# Shaping a nanobody against a CoiA-like protein

A tyrosine sits on a strand of the target, flanked by two glutamates, and several nanobody side chains gather around its ring. The target is a competence protein CoiA nuclease-like domain-containing protein, possibly just one domain of it. Every structure and outcome here is a computed prediction, and nothing has been measured in the lab.

Target sequence: MLTANTDLGDRIVAKEAVKKGVRYFCPECHSEVILKQGKVLTAHFAHKPPVSCYYGSGESEQHRRAKEEISKALQFWEDTEYVEIEKSFGDVRADIYAVIRNVKVAIEIQKSTLTPEIIVKRTEAYTKKGIYILWIALADERINKYSYIPKWWEKWLHAAYFGRLYYWEHLDYVIPVSFGDVQTYVEETSWGGGYMKTLKRYKRPIQHSPVSIVESFIPAFGKAWSYGSFQIPNRLIFTQRKEIK

Starting nanobody: QVQLVESGGGSVQAGGSLRLSCAASGKTDSIKVMGWFRQAPGKEREGVAALFTRVGDTYYADSVKGRFTVSLDNAKNTVYLQMNSLKPEDTALYYCAATNYAPISPLSASKYAYWGQGTQVTVSA

Backbone model:
Amino acid sequence: MLTANTDLGDRIVAKEAVKKGVRYFCPECHSEVILKQGKVLTAHFAHKPPVSCYYGSGESEQHRRAKEEISKALQFWEDTEYVEIEKSFGDVRADIYAVIRNVKVAIEIQKSTLTPEIIVKRTEAYTKKGIYILWIALADERINKYSYIPKWWEKWLHAAYFGRLYYWEHLDYVIPVSFGDVQTYVEETSWGGGYMKTLKRYKRPIQHSPVSIVESFIPAFGKAWSYGSFQIPNRLIFTQRKEIK
Amino acid sequence: QVQLVESGGGSVQAGGSLRLSCAASGKTDSIKVMGWFRQAPGKEREGVAALFTRVGDTYYADSVKGRFTVSLDNAKNTVYLQMNSLKPEDTALYYCAATNYAPISPLSASKYAYWGQGTQVTVSA
Repeated sequence: MLTANTDLGDRIVAKEAVKKGVRYFCPECHSEVILKQGKVLTAHFAHKPPVSCYYGSGESEQHRRAKEEISKALQFWEDTEYVEIEKSFGDVRADIYAVIRNVKVAIEIQKSTLTPEIIVKRTEAYTKKGIYILWIALADERINKYSYIPKWWEKWLHAAYFGRLYYWEHLDYVIPVSFGDVQTYVEETSWGGGYMKTLKRYKRPIQHSPVSIVESFIPAFGKAWSYGSFQIPNRLIFTQRKEIK
Repeated sequence: QVQLVESGGGSVQAGGSLRLSCAASGKTDSIKVMGWFRQAPGKEREGVAALFTRVGDTYYADSVKGRFTVSLDNAKNTVYLQMNSLKPEDTALYYCAATNYAPISPLSASKYAYWGQGTQVTVSA
């Protein structure tokens, strides 16, 4: 986690925290946390072992780096009116909260522990608060292959964001990815000849040019619908602006 | 360029109230955050309160929460600090500050580009 409280109750960012003479505490469980300001890893706070608090649990270095880089970059856009890291709204905590061109935006960076119930509940919670959600995926080698089998949350995000999902690149830039069909040749042996068949489970990840989430994104509303076995709720989303007509 | 002018400082007994004002002039449309800082003799300058001018969100140091209120009059480009239930430890030189970006740590003095001259607040026991 990138933020903690001092013993005076002041909220502090790990990168700006003082190493000596100050104790830091988790804003959720109130246990003392360790400031880590090394040269290799992103500055952060960590719970002392054994860890019983869910907050900050399972956070990868890539997740921390994305959260730090995005939040840092957002500060300096003319269109950005407000930025807060790890903002609580009571029932949800956004990785980053921002106000961009008077739009309230929650930025959620995907973690491996995400479930269909959690993504729907969190999306609905932000929507009820008038907050537009942007779910950001962490890229891995799979999107660089000709084809892959998308994970359930990648399919969910693609459906929820009108046929694109967003992988973090650097700073406030994301790679929009859409899906193309994957075809294979099926040979019919009894009488010769074959045909091309679409492999429904496989997708060709089509990477588009990286775009700024400040410059290229707009508020949108999506109606609830079913997508295969998924439920897509009514939602306020912060999504890439479509090309002009 | 932005210029900031504080007013409203003075002496008051413990438990009293004061209202500080900070009038901004120049390129005020570029200001995203206005903040109040204070410095007591022999101590480092500390953040007291901040206000994000476009969204209205506010921040307070824990030492002043519930006692101090920051507010903005957009028509006058003036930020106020209402200080209630004043304590002797609130005695300091109070500075108004402004910046043209949205800092994550708005009570950090290093985030601010423009500063006023300061106004003295003295709270007697």

Numbering runs sequentially along each chain and follows no antibody scheme. The tyrosine is the target's Tyr82, and the nanobody covers it with Phe52, Val55, Asp57 and Tyr59 from CDR2 and Ala102 from CDR3. CDR3 also lies against the target helix bearing Ser71, Gln75 and Phe76, while Lys32 in CDR1 hydrogen-bonds to the backbone of the following loop.

All changes are in the nanobody. Each mutant is compared with the parent sequence, meaning the best design so far.

Mutant 1. Y101R, P103T and I104L together are predicted to be severely damaging. In the parent, Tyr101 rests on the target's Gln75 and Phe76, Pro103 grazes Gln75 and Val83, and Ile104 nestles among Ser71, Gln75, Val83 and Ile85. The mutant has no reliable placement on the target. Trading an aromatic ring for a charge beside Phe76 could be costly, but these CDR3 changes cannot be judged separately here.

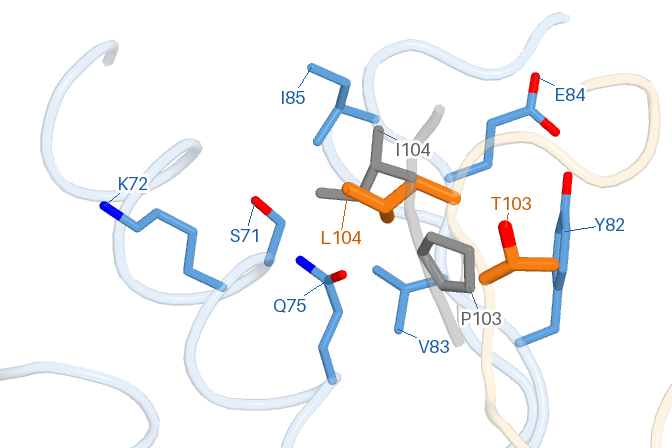
I104L and P103T near target Ser71, Gln75, Val83 and Ile85, with old side chains in gray, new ones in orange and target residues in blue. The close-ups each come from a single predicted structure, whose polar contacts are dashed; the text counts only contacts that most of the models share.

Mutant 2. P103T alone is predicted to be deleterious. Pro103 makes only glancing contact with the target, yet with threonine the binding geometry becomes uncertain. The contacts offer little explanation, though proline's rigidity may help this version of CDR3 hold its shape.

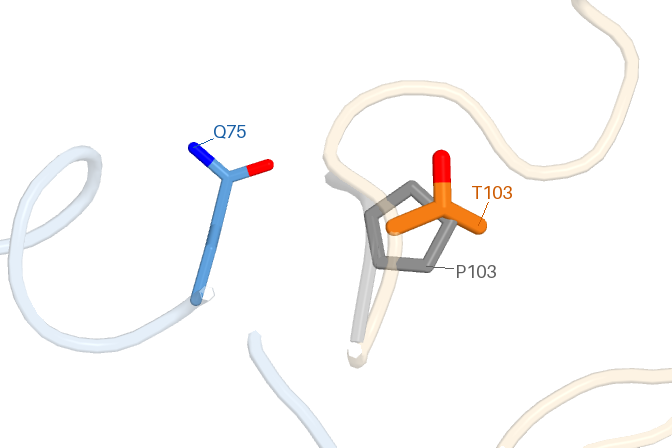
P103T beside target Gln75, with the mutant overlaid on the earlier design's pose.

Mutant 3. S105F is expected to reduce affinity sharply. Ser105 in CDR3 hydrogen-bonds to the target's Glu16, which phenylalanine cannot do, and no dependable complex emerges. The starting design may rely on that bond, or may have trouble accommodating the ring.

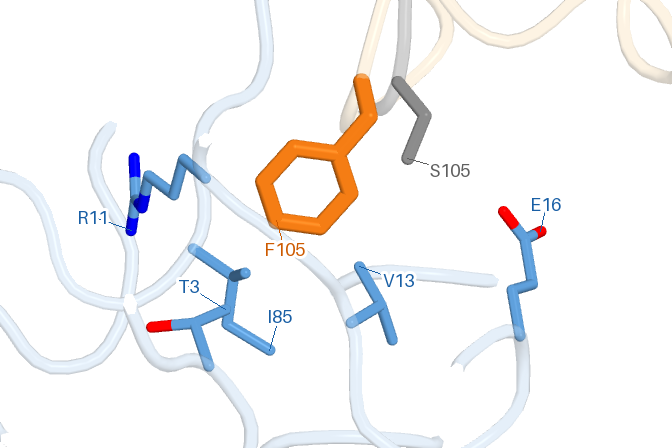
S105F with target Arg11, Val13, Glu16 and Ile85.

Mutant 4. With I104H, the nanobody is predicted to bind far worse. Ile104 reaches between the target's helix and the greasy strand residues Val83 and Ile85, while its backbone hydrogen-bonds to Gln75. Histidine leaves the pose unresolved, suggesting that a flat, polar ring suits this niche poorly.

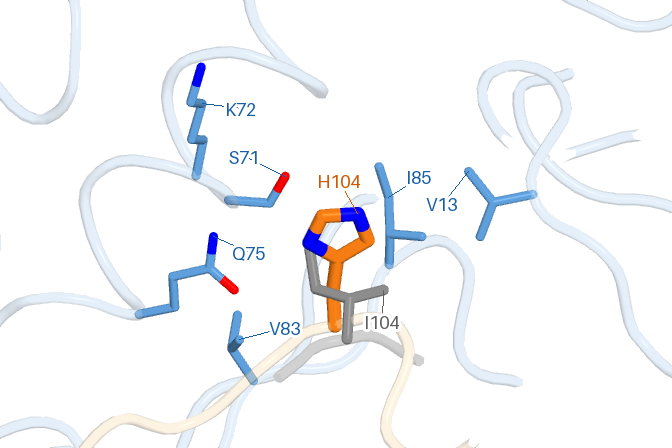
I104H among target Ser71, Gln75, Val83 and Ile85.

Mutant 5. F52K is predicted to destabilize the complex greatly. Phe52 lies against the target's Tyr82, and the lysine mutant finds no convincing fit. Despite the glutamates nearby, a flexible, charged chain is probably a poor substitute for ring-to-ring contact.

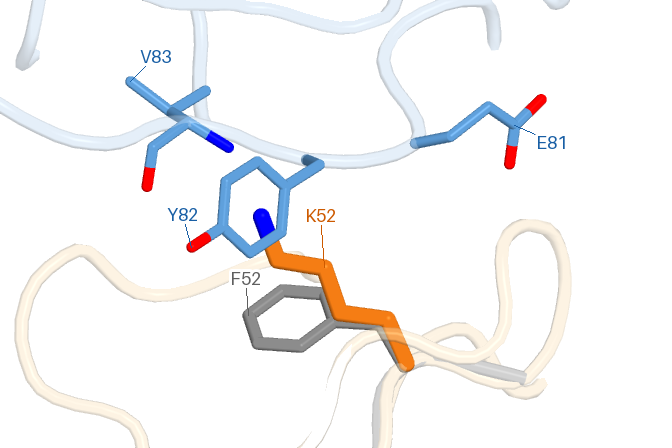
F52K near target Glu81, Tyr82 and Val83, overlaid on the earlier design's pose.

Mutant 6. F52I is predicted to be highly deleterious. Isoleucine keeps the position hydrophobic, but again no trustworthy pose forms. Packing against the target's Tyr82 from here seems to call for an aromatic shape.

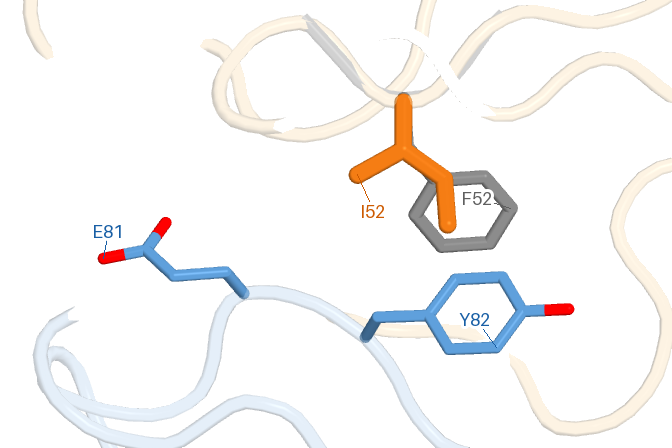
F52I beside target Glu81 and Tyr82, overlaid on the earlier design's pose.

Mutant 7. Combining R54Y, S105E and K111T is expected to reduce affinity drastically. In the parent, Arg54 forms a salt bridge with the target's Glu81, while Ser105 and Lys111 engage Glu16 through a hydrogen bond and a salt bridge. The mutant, whose placement is uncertain, loses both positive charges and puts an acid where Glu16 could repel it. Any of these changes might be responsible.

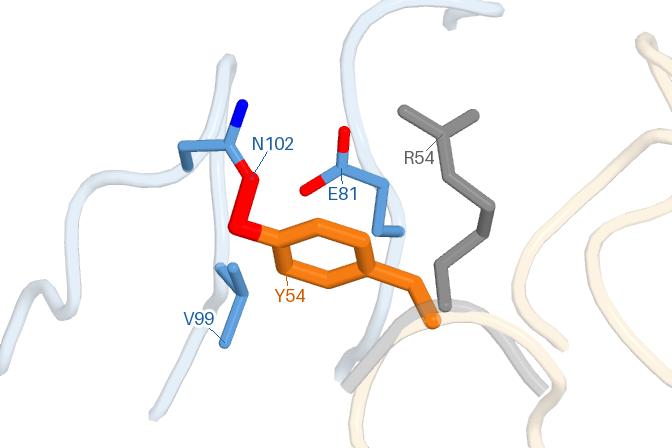
R54Y with target Glu81, Val99 and Asn102.

Mutant 8. V55R is predicted to be very damaging. Val55 tucks against the target's Glu81, Tyr82 and Val99. Arginine could in principle pair with Glu81, but no well-defined complex results, perhaps because this spot needs something compact and nonpolar.

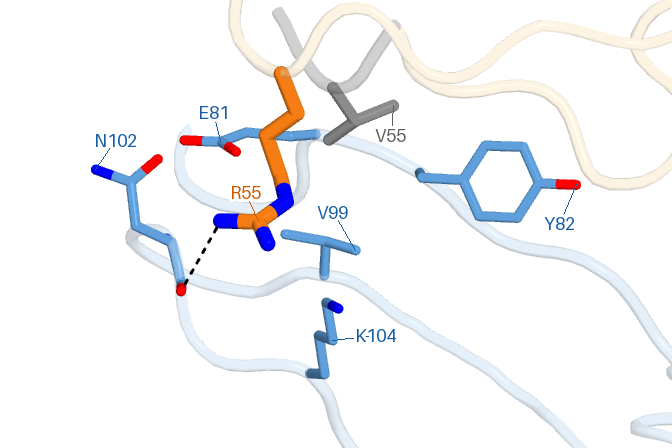
V55R among target Glu81, Tyr82, Val99 and Lys104.

Mutant 9. D29R, D57I and I104L together are predicted to stabilize the complex greatly, and this mutant becomes the parent sequence. Position 29 in CDR1 has no lasting target contact as either residue. Ile57 meets the target's Tyr82 as Asp57 did, now with a nonpolar surface. Leu104 keeps the backbone bond to Gln75 and the packing on Ser71, Gln75 and Val83, exchanging Ile85 for Lys72 and Glu84. Better packing or less negative charge near an acidic site could explain the gain, but no single change can claim it. Notably, I104L was also in mutant 1.

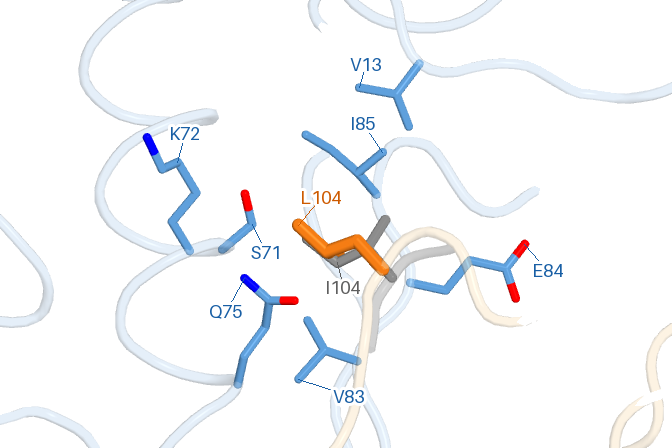
I104L with target Ser71, Lys72, Gln75, Val83, Glu84 and Ile85.

Mutant 10. The mutant carrying Y59F, A102T and L104N is predicted to bind much worse. Phe59 still touches the target's Tyr82 but loses the hydroxyl that bonded to Tyr82 and Glu84. Thr102 keeps the backbone pairing with Gln75, adds a hydrogen bond to that backbone and contacts Glu81. Asn104 gives up leucine's broad packing and backbone bond, instead bonding to Ser71 and the backbone of Ile85, which it also leans on. Framework Asp62 also slips off the target's Gly9. The new polar contacts apparently cannot repay the combined losses.

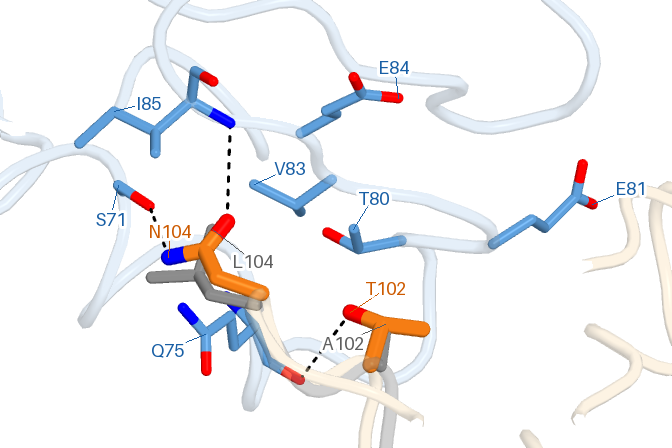
L104N and A102T near target Ser71, Gln75, Glu81 and Ile85.

Mutant 11. P103T, tried on the new parent, is predicted to be beneficial and is carried forward. Like proline, threonine only brushes the target's Gln75 and Val83. Elsewhere, Asp62 leaves Gly9, Tyr101 leaves Gln75, and Lys111 loses its salt bridge to Glu16, so the contacts do not explain the gain. The contrast with mutant 2 suggests that the effect depends on the surrounding sequence, perhaps the neighboring Leu104.

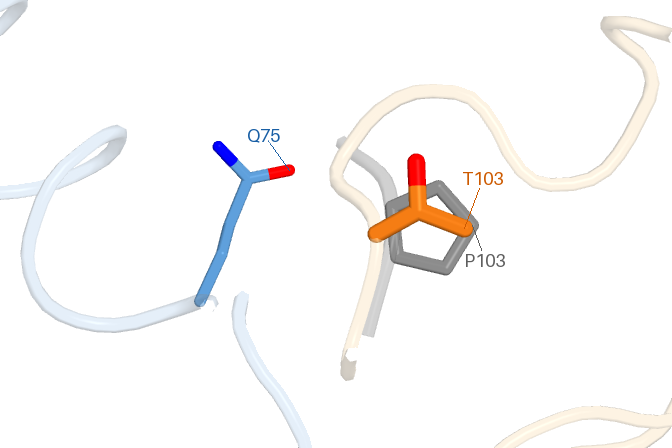
P103T next to target Gln75.

Mutant 12. S105F is predicted to be neutral this time, and the parent keeps serine. Phe105 replaces the hydrogen bond to the target's Glu16 with packing against Val13 and Glu16. The trade looks even, so the bond that may have mattered in mutant 3 appears replaceable in this background.

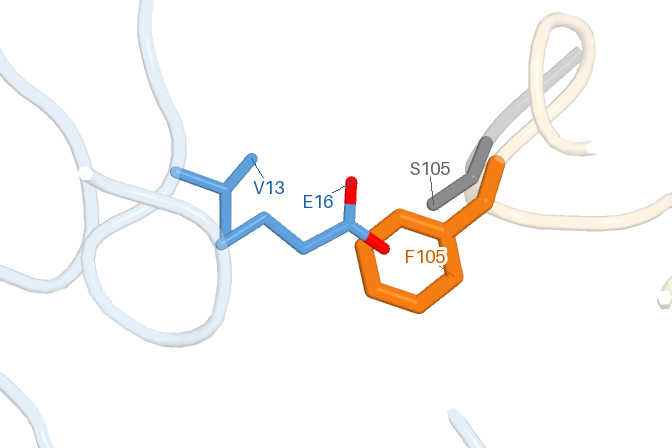
S105F against target Val13 and Glu16.

Mutant 13. F52Y is predicted to be tolerated, with no real gain, so Phe52 stays. Tyr52 lies on the target's Tyr82 as phenylalanine does, and its hydroxyl finds no target partner. Together with mutants 5 and 6, this points to the ring as the useful feature.

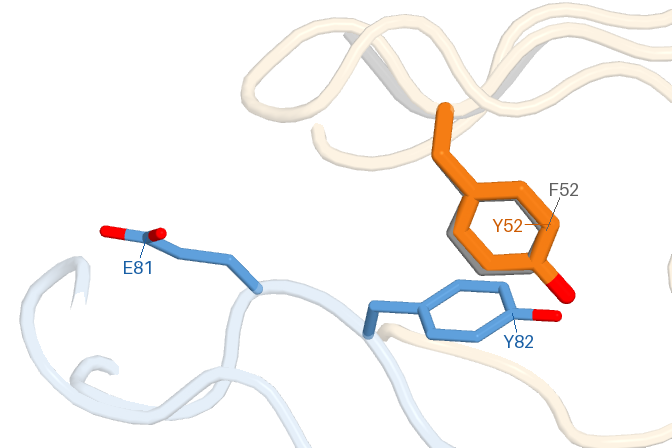
F52Y beside target Glu81 and Tyr82.

Mutant 14. K111E is expected to enhance affinity, and it joins the parent sequence. Lys111 no longer has a steady target contact, and Glu111 merely skims Gln75. Elsewhere, the nanobody's Arg54 gains a salt bridge with Glu78, and Tyr101 returns to Gln75. The benefit may therefore be indirect, through a small shift in how the loops sit.

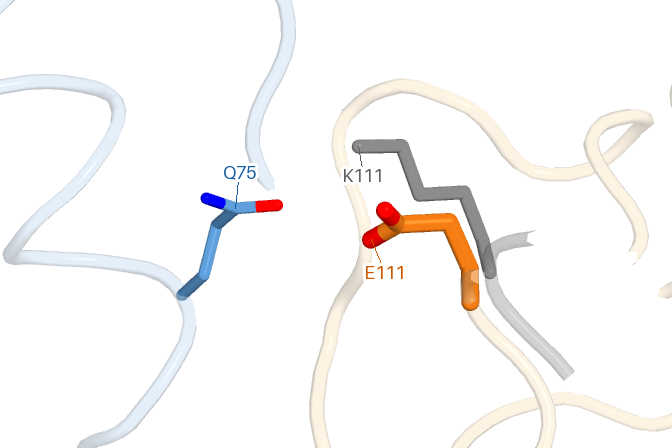
K111E near target Gln75.

Mutant 15. A102H is predicted to destabilize the complex severely. Ala102 fits against the target's Thr80 and Tyr82 while pairing backbone to backbone with Gln75. With histidine, no credible pose remains, likely because a ring crowds such a close approach.

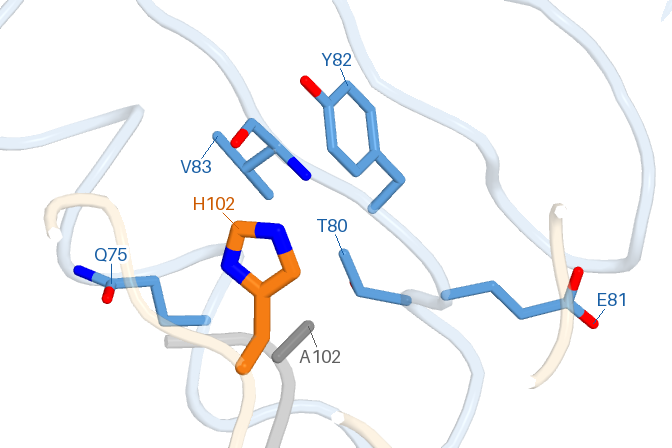
A102H among target Gln75, Thr80, Glu81 and Tyr82.

Mutant 16. F52W, I57L and A102I together are predicted to be strongly deleterious. All three parent residues touch the target's Tyr82, and the mutant cannot be placed with confidence. Extra bulk at 52 and 102 may overfill the space, although the individual effects are unknown.

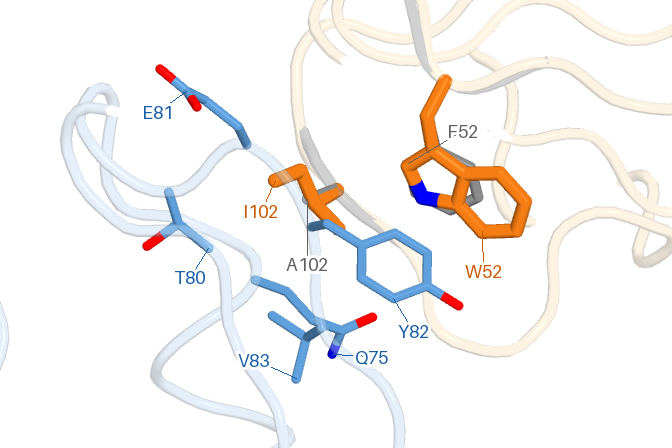
A102I and F52W near target Gln75, Thr80 and Tyr82, overlaid on the earlier design's pose.

The best design overall is mutant 14, carrying D29R, D57I, P103T, I104L and K111E. Its interface is modelled with confidence, and it is predicted to bind far better than the starting nanobody.

Final nanobody: QVQLVESGGGSVQAGGSLRLSCAASGKTRSIKVMGWFRQAPGKEREGVAALFTRVGITYYADSVKGRFTVSLDNAKNTVYLQMNSLKPEDTALYYCAATNYATLSPLSASEYAYWGQGTQVTVSA

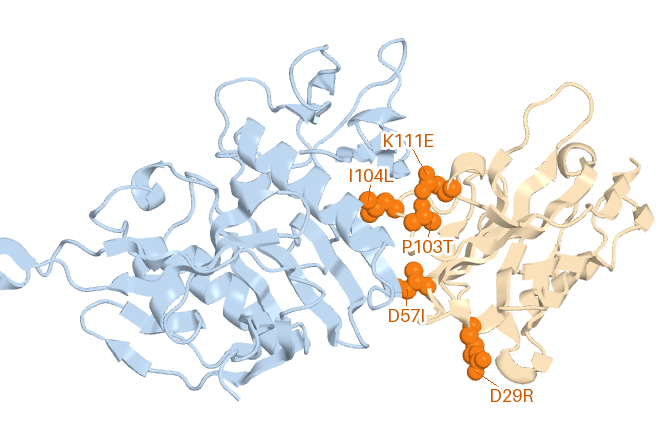
The whole final complex, with the target in pale blue, the nanobody in pale orange and side chains that differ from the start as orange spheres.

The predictions favor a close, largely nonpolar cover for the target's Tyr82: phenylalanine or tyrosine at nanobody position 52, compact Val55 and small Ala102. The best design completes it with Ile57 and the hydrogen-bonding Tyr59, though neither was tested alone. Along the target's helix, the favored arrangement has an aliphatic residue at 104, Tyr101 on Gln75 and Phe76, and backbone bonds from 102 and 104 to Gln75. At the polar edge, Lys32 holds the target's loop backbone and Arg54 pairs with Glu78.

The predictions argue against nonaromatic residues at 52, a long charged chain at 55, bulk at 102 and polar side chains at 104. Positions 103 and 105 depend on context, and 111 need not stay positive once its salt bridge is gone, so changes there deserve another look whenever the parent sequence moves on.